# Substitutions in a minibinder against an Arf-GAP domain-containing protein

The starting design is a 64-residue minibinder with three helices. It has no confident pose on its target, an Arf-GAP domain-containing protein from Protostomia, so we cannot say which of its residues face the interface.

Target sequence: MAAREKTRDELDMQTLRELASLPANKFCFDCGQRGTTYVNVTIGAFVCSACGGLLRGLNPPHRVKSLTVCSFTEVEMDRIKSRGNENNSTVPGQSTNAPQTNTKNPFL

Starting design: PSPEQRLRRFAELQRELLEGLSPEGRAEYERVLAAMPGMSNEEYRRAKIEAVEALRRLRERERQ

Computed backbone of the complex, before any changes:
């Protein structure tokens, strides 16, 4: 471990790599495909690039950032740390089981 | 349908409804979206449905 001072972005990227290695976060929150390289920072979920593109096109849109090239705000980092894919599906008082695929939605 | 297909279909529905609006209707829709509050995950899920309902109401008004 180098003793040099790390920037906030370097610390955040280290944190994100650790979070991305958690079992729930390795699979896209929206489609279940392995290979999460983006984060839906609106809800704090790890997603694949294909779903990330779709999410950006919704109204209201989800904000989606690349794990490897983007910087993250303190609020976004806190959301990712506290939620992740596991806690987006289990948040108390919300219907979190497959929220992107809620079958009660009349549009399905 | 797979979760991705459901998400794609939902995004397509919003786009189709929005494309059917006049420029004035689109401007009003943008104001509706901007007025939606900061949202929890559940509120965000519901807001996407509310956005479709707003689009349908605006399109119906333009038909009358």
């Amino acid at each position: 471990m180098a003793a040099r001072e790390k920037t906030r972005d370097e610390l955040d990227m280290q944190t994100l790599r650790e979070l991305a290695s958690l079992p729930a976060n390795k699979f896209c929150f929206d489609c279940g495909q392995r290979g999460t390289t983006y984060v839906n920072v609106t809800i704090g979920a790890f997603v694949c690039s294909a779903c990330g593109g779709l999410l950006r096109g919704l109204n209201p849109p989800h904000r989606v950032k690349s794990l490897t090239v983007c910087s993250f705000t303190e609020v976004e980092m806190d959301r990712i740390k506290s939620r992740g894919n596991e806690n987006n599906s289990t948040v108390p008082g919300q219907s979190t089981n497959a929220p992107q695929t809620n079958t009660k939605n009349p549009f399905l | 349908p797979s979760p991705e297909q459901r998400l794609r279909r939902f995004a397509e529905l919003q786009r189709e409804l929005l494309e059917g609006l006049s420029p004035e209707g689109r401007a009003e829709y943008e104001r509706v979206l901007a007025a939606m509050p900061g949202m929890s995950n559940e509120e965000y899920r519901r807001a996407k449905i509310e956005a479709v309902e707003a689009l349908r109401r605006l399109r119906e008004r333009e038909r009358q």

All structures and binding effects here are computed rather than measured, and they may be mistaken. Each mutant is built on the incumbent, the best design so far, and compared with it. Residues belong to the binder unless identified as the target's.

## P3→E and K48→A

This pair is predicted to be harmful. Helix 1 gains an acid near its start, and helix 3 loses a long, basic side chain. Neither design has a reliable pose, so no contact explains the loss.

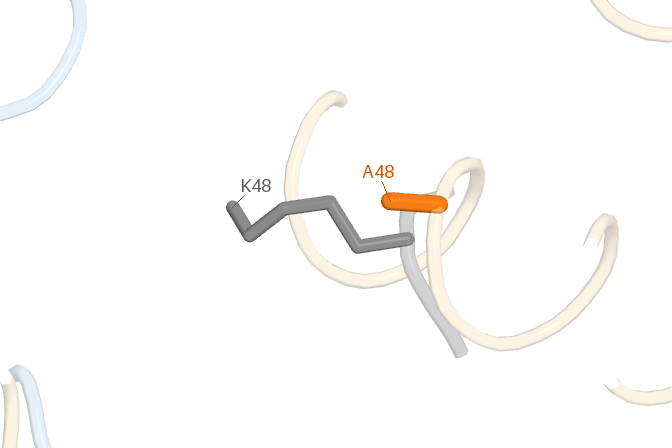
K48→A, with no target residue near enough to draw; close-ups show old side chains in gray, new ones in orange and target residues in blue. In every panel, a dashed line is a polar contact in that particular model; only those that persist from model to model count as bonds in the text.

## R8→V and R45→K

The prediction for these substitutions is harmful. Valine is a poorer helix former than arginine, which might matter in helix 1, while lysine keeps the charge in helix 3. The binder's placement stays uncertain.

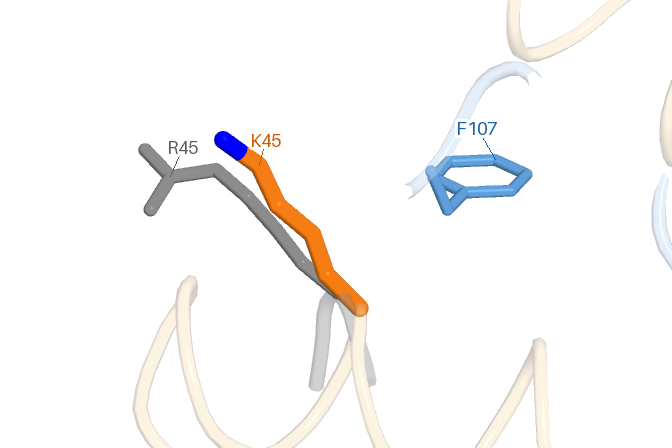
R45→K, shown with target F107.

## E4→R and N41→R

Together these are predicted to be harmless, leaving the design about level with the incumbent. Arginines in helices 1 and 3 add positive charge without settling the pose.

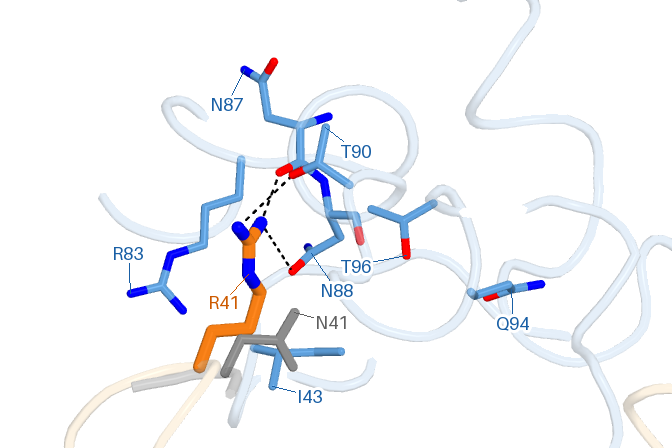
N41→R among target I43, R83, N87, N88 and nearby residues.

## R8→K and L33→F

A harmful effect is predicted. Helix 1 keeps its charge and helix 2 gains an aromatic ring, but there is no dependable interface against which to judge either change.

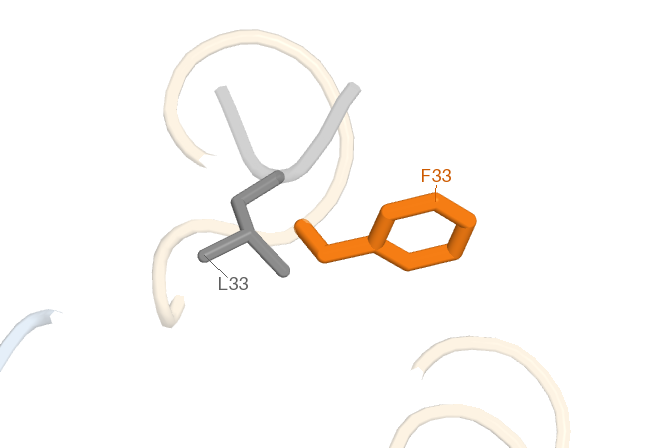
L33→F, with no target residue in drawing range.

## L18→I and E42→H

This mutant's changes are also predicted to be harmful. Isoleucine branches closer to the backbone of helix 1, and histidine removes a negative charge from helix 3. Without a pose, the cause is unknown.

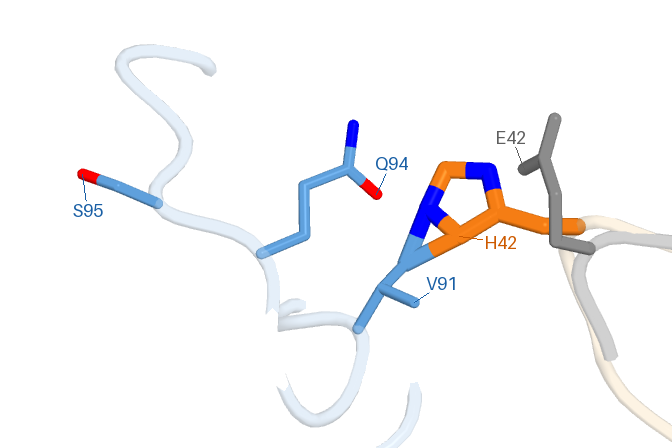
E42→H beside target V91, Q94 and S95.

## R6→Y and L13→K

The combination is expected to be harmful. Helix 1 trades a charge for a ring and a hydrophobic side chain for a charge. The latter could disturb the fold, though docking remains too uncertain to offer evidence.

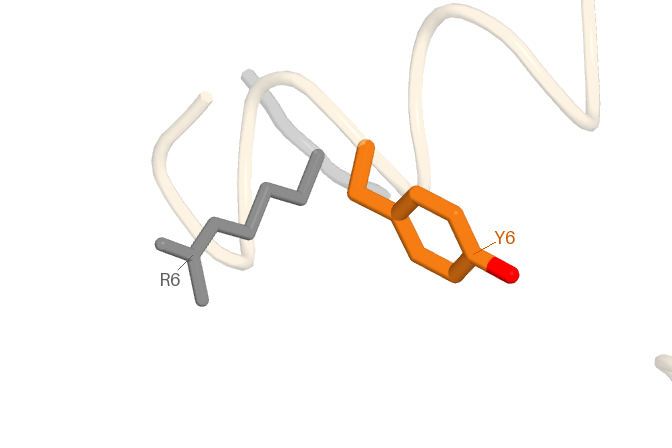
R6→Y, with no target residue close enough to show.

## A11→G and Y44→F

These two come out as harmful in the prediction. Glycine may loosen helix 1, and phenylalanine removes a hydroxyl from helix 3. No trustworthy contacts distinguish their effects.

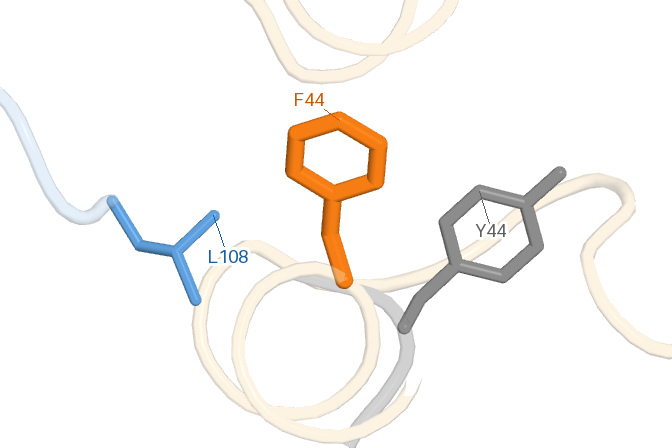
Y44→F, shown with target L108.

## S40→A and I49→R

Making both substitutions is predicted to be harmful. The loop before helix 3 loses a serine that might cap the helix, and a hydrophobic position within the helix becomes charged. The pose is still unresolved.

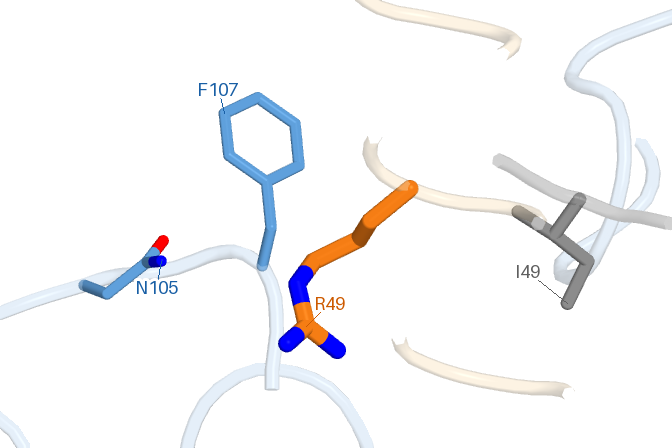
I49→R near target N105 and F107.

## L13→F and V52→P

Here too the predicted effect is harmful. Phenylalanine adds bulk to helix 1, while proline, which cannot donate a backbone hydrogen bond, may kink helix 3. No reliable pose emerges to check either idea.

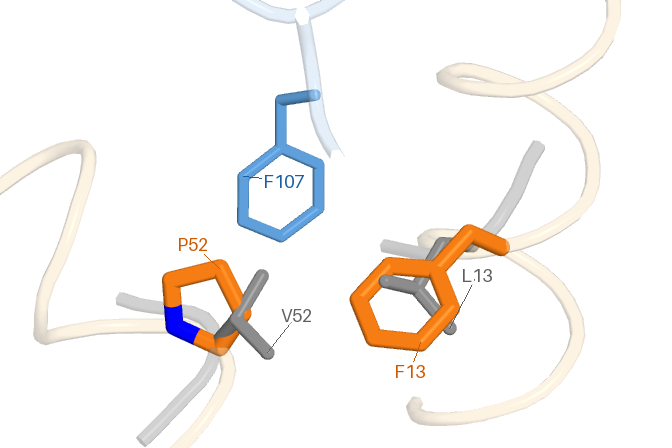
L13→F and V52→P, shown with target F107.

## F10→A and K48→S

The pair is computed to be harmful. Large side chains in helices 1 and 3 become small ones, possibly leaving gaps. The binder still lacks a definite site, and the incumbent remains the starting design.

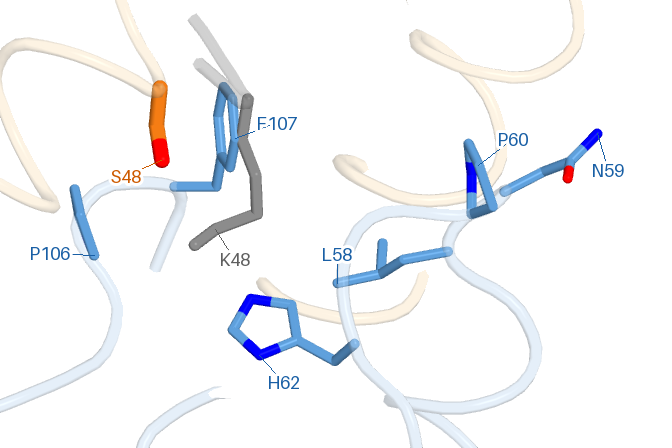
K48→S near target L58, N59, P60, H62, P106 and F107.

## E4→R and K48→N

This combination is predicted to be very helpful. A confident pose now appears. R4, in helix 1, lies against target C31, A50 and C51 and hydrogen-bonds to target Q33. N48, in helix 3, touches target L58 and hydrogen-bonds to target H62 and the backbone of target N59 and P60.

Arginine offers a long packing surface with a polar tip. Asparagine's compact amide both donates and accepts hydrogen bonds, which plausibly suits the target loop better than lysine, alanine or serine. However, E4→R gave no gain alongside N41→R, and each substitution at 48 came with a different partner, so neither earns sole credit. Both carry forward in the new incumbent.

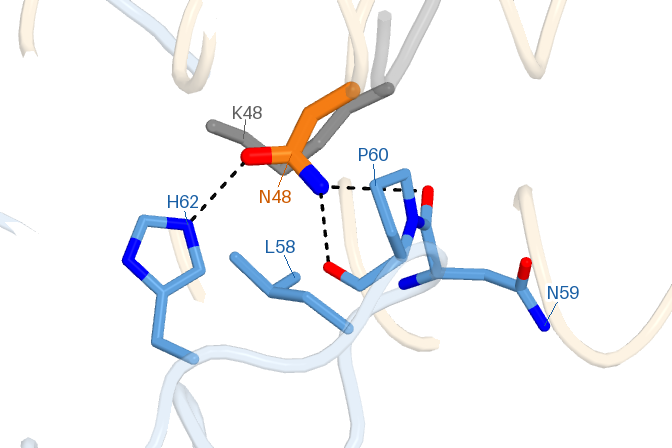
K48→N with target L58, N59, P60 and H62.

## M39→L and A54→F

These substitutions are predicted to be helpful. Neither original residue holds a steady contact. Now L39, in the loop, rests on target K104, and F54, in helix 3, on target F107. The pose shifts, bringing Y29 against target F107 and V32 against target P106 and F107. Y29 loses its hydrogen bond to target N59, and N48 its packing on target L58.

Better burial of the hydrophobic end of the target chain probably outweighs these losses. This mutant becomes the incumbent.

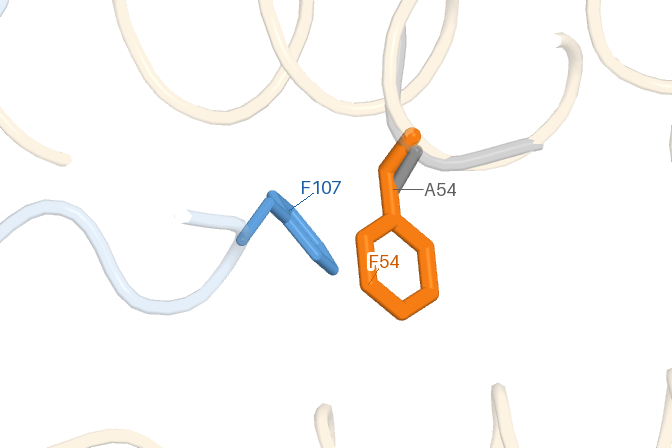
A54→F beside target F107.

## R4→Q and R46→H

The predicted result is harmful. Q4 retains only target C51, giving up the packing on target C31 and A50 and the hydrogen bond to target Q33. In helix 3, R46 bonds to the backbone of target P99 and Q100, whereas H46 bonds only to Q100. N41 also loses target R83, and R57 its bond to the backbone of target F107.

Both replacements likely lack arginine's reach, so the incumbent keeps its arginines.

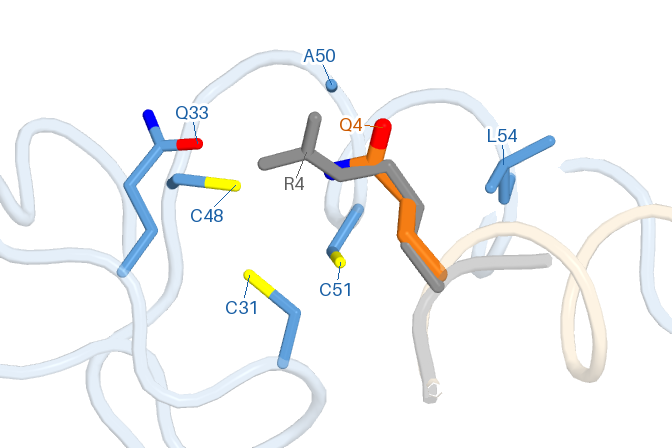
R4→Q among target C31, Q33, C48, A50, C51 and L54.

## E24→A and Y29→F

This pair in helix 2 is predicted to be helpful. Position 24 has no lasting target contact either way, and F29 packs against target N59 and F107 just as Y29 does. Elsewhere, I49 gains contact with target P92.

The local contacts do not explain the gain. Alanine may steady the helix, or shedding a hydroxyl that no longer bonds to the target may ease burial. Both substitutions pass into the new incumbent.

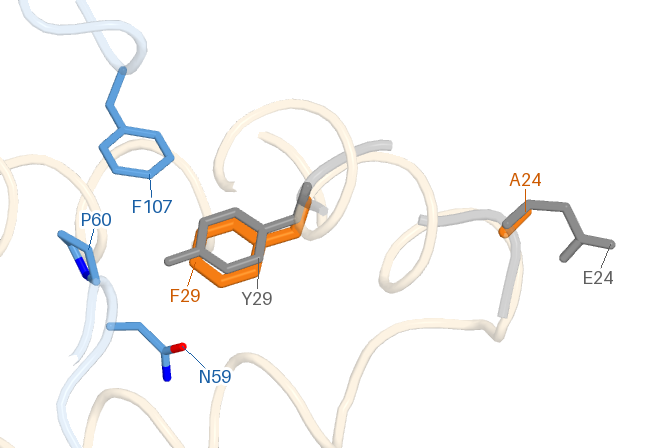
Y29→F and E24→A, shown with target N59, P60 and F107.

## R8→K and Q14→E

These helix 1 changes are predicted to be very harmful. K8 touches target L54 as R8 does. E14 keeps the packing and backbone hydrogen bond of Q14 at target N59, adding another bond to that residue and contact with target L58. L33 gains target N59 and N48 regains target L58. However, L7 loses target L58, A47 loses target F107, and E42's salt bridge to target R83 breaks.

New contacts need not mean improvement. The losses may matter more, or burying a carboxylate may be costly. R8→K also appeared in an earlier harmful pair and may contribute. The incumbent stands.

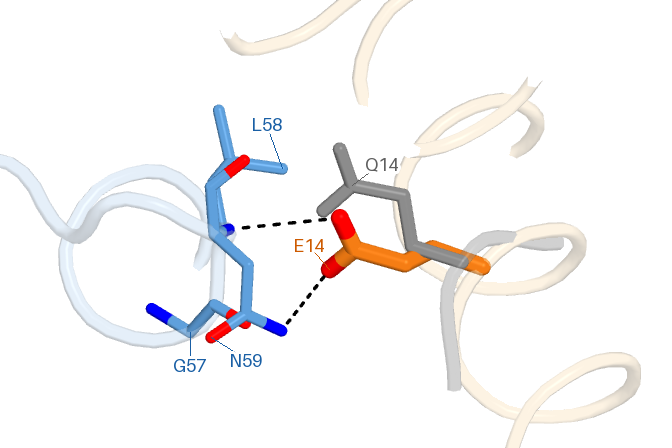
Q14→E next to target G57, L58 and N59.

## L7→F and V32→Q

A strongly harmful effect is predicted. In helix 1, F7 touches the same target residues as L7: D30, C51, L54, L55 and L58. In helix 2, Q32 loses valine's packing on target P106 and F107. The pose moves, with R4 leaving target A50 and C51 and F29 leaving target F107, although F10 reaches target F107 and N48 reaches target L58.

The larger ring may displace helix 1, and a polar amide seems ill suited to the proline and phenylalanine surface. Neither substitution is kept.

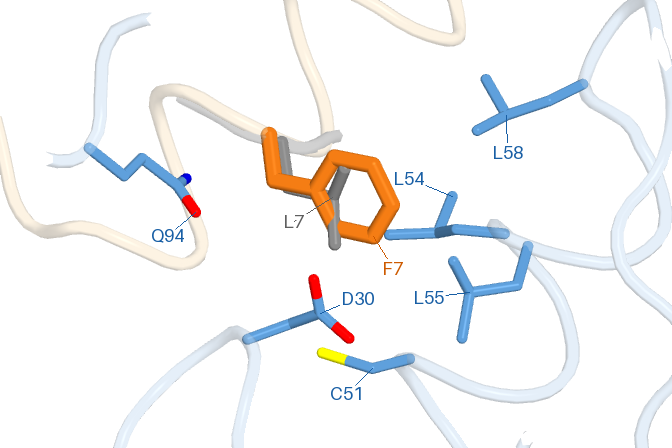
L7→F among target D30, C51, L54, L55, L58 and Q94.

## The resulting design

The best design carries E4→R, E24→A, Y29→F, M39→L, K48→N and A54→F. It has a confident modelled interface and is predicted to be far better than the start.

Final design: PSPRQRLRRFAELQRELLEGLSPAGRAEFERVLAAMPGLSNEEYRRANIEAVEFLRRLRERERQ

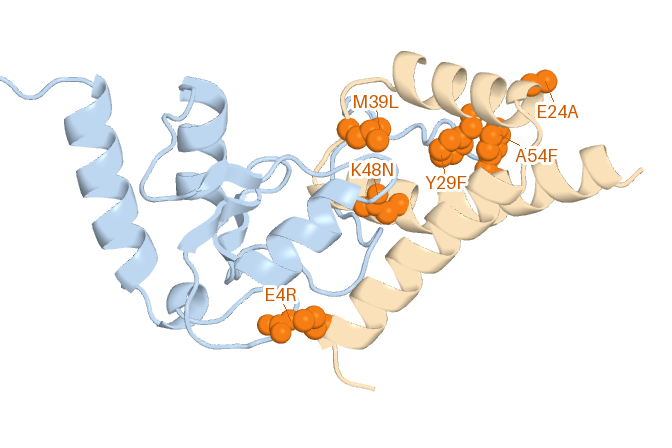
The whole final complex, with the target pale blue, the binder pale orange and the substituted side chains as orange spheres.

## What this target wants

The predictions favor hydrophobic cover over two patches. Target C51, L54, L55 and L58 take leucine at binder position 7, flanked by R4, R8 and F10. Target P60, P106 and F107 take a cluster of aromatic and aliphatic side chains: F29, V32, L33, M36, A47, A51 and F54. Nearby, L39 covers target K104.

Between the patches, the target's N59 to H62 loop appears to suit neutral hydrogen-bonding residues: Q14, N48 and Y44. Around the edges, the models favor long arginines at 4, 45, 46 and 57, an amide at 41 and an acid at 42 facing target R83.

They argue against shortening R4 and R46, pairing lysine at 8 with an acid at 14, and combining extra bulk at 7 with polarity at 32. Since every mutant changes two residues, these preferences are firmer for the pairs than for any single position.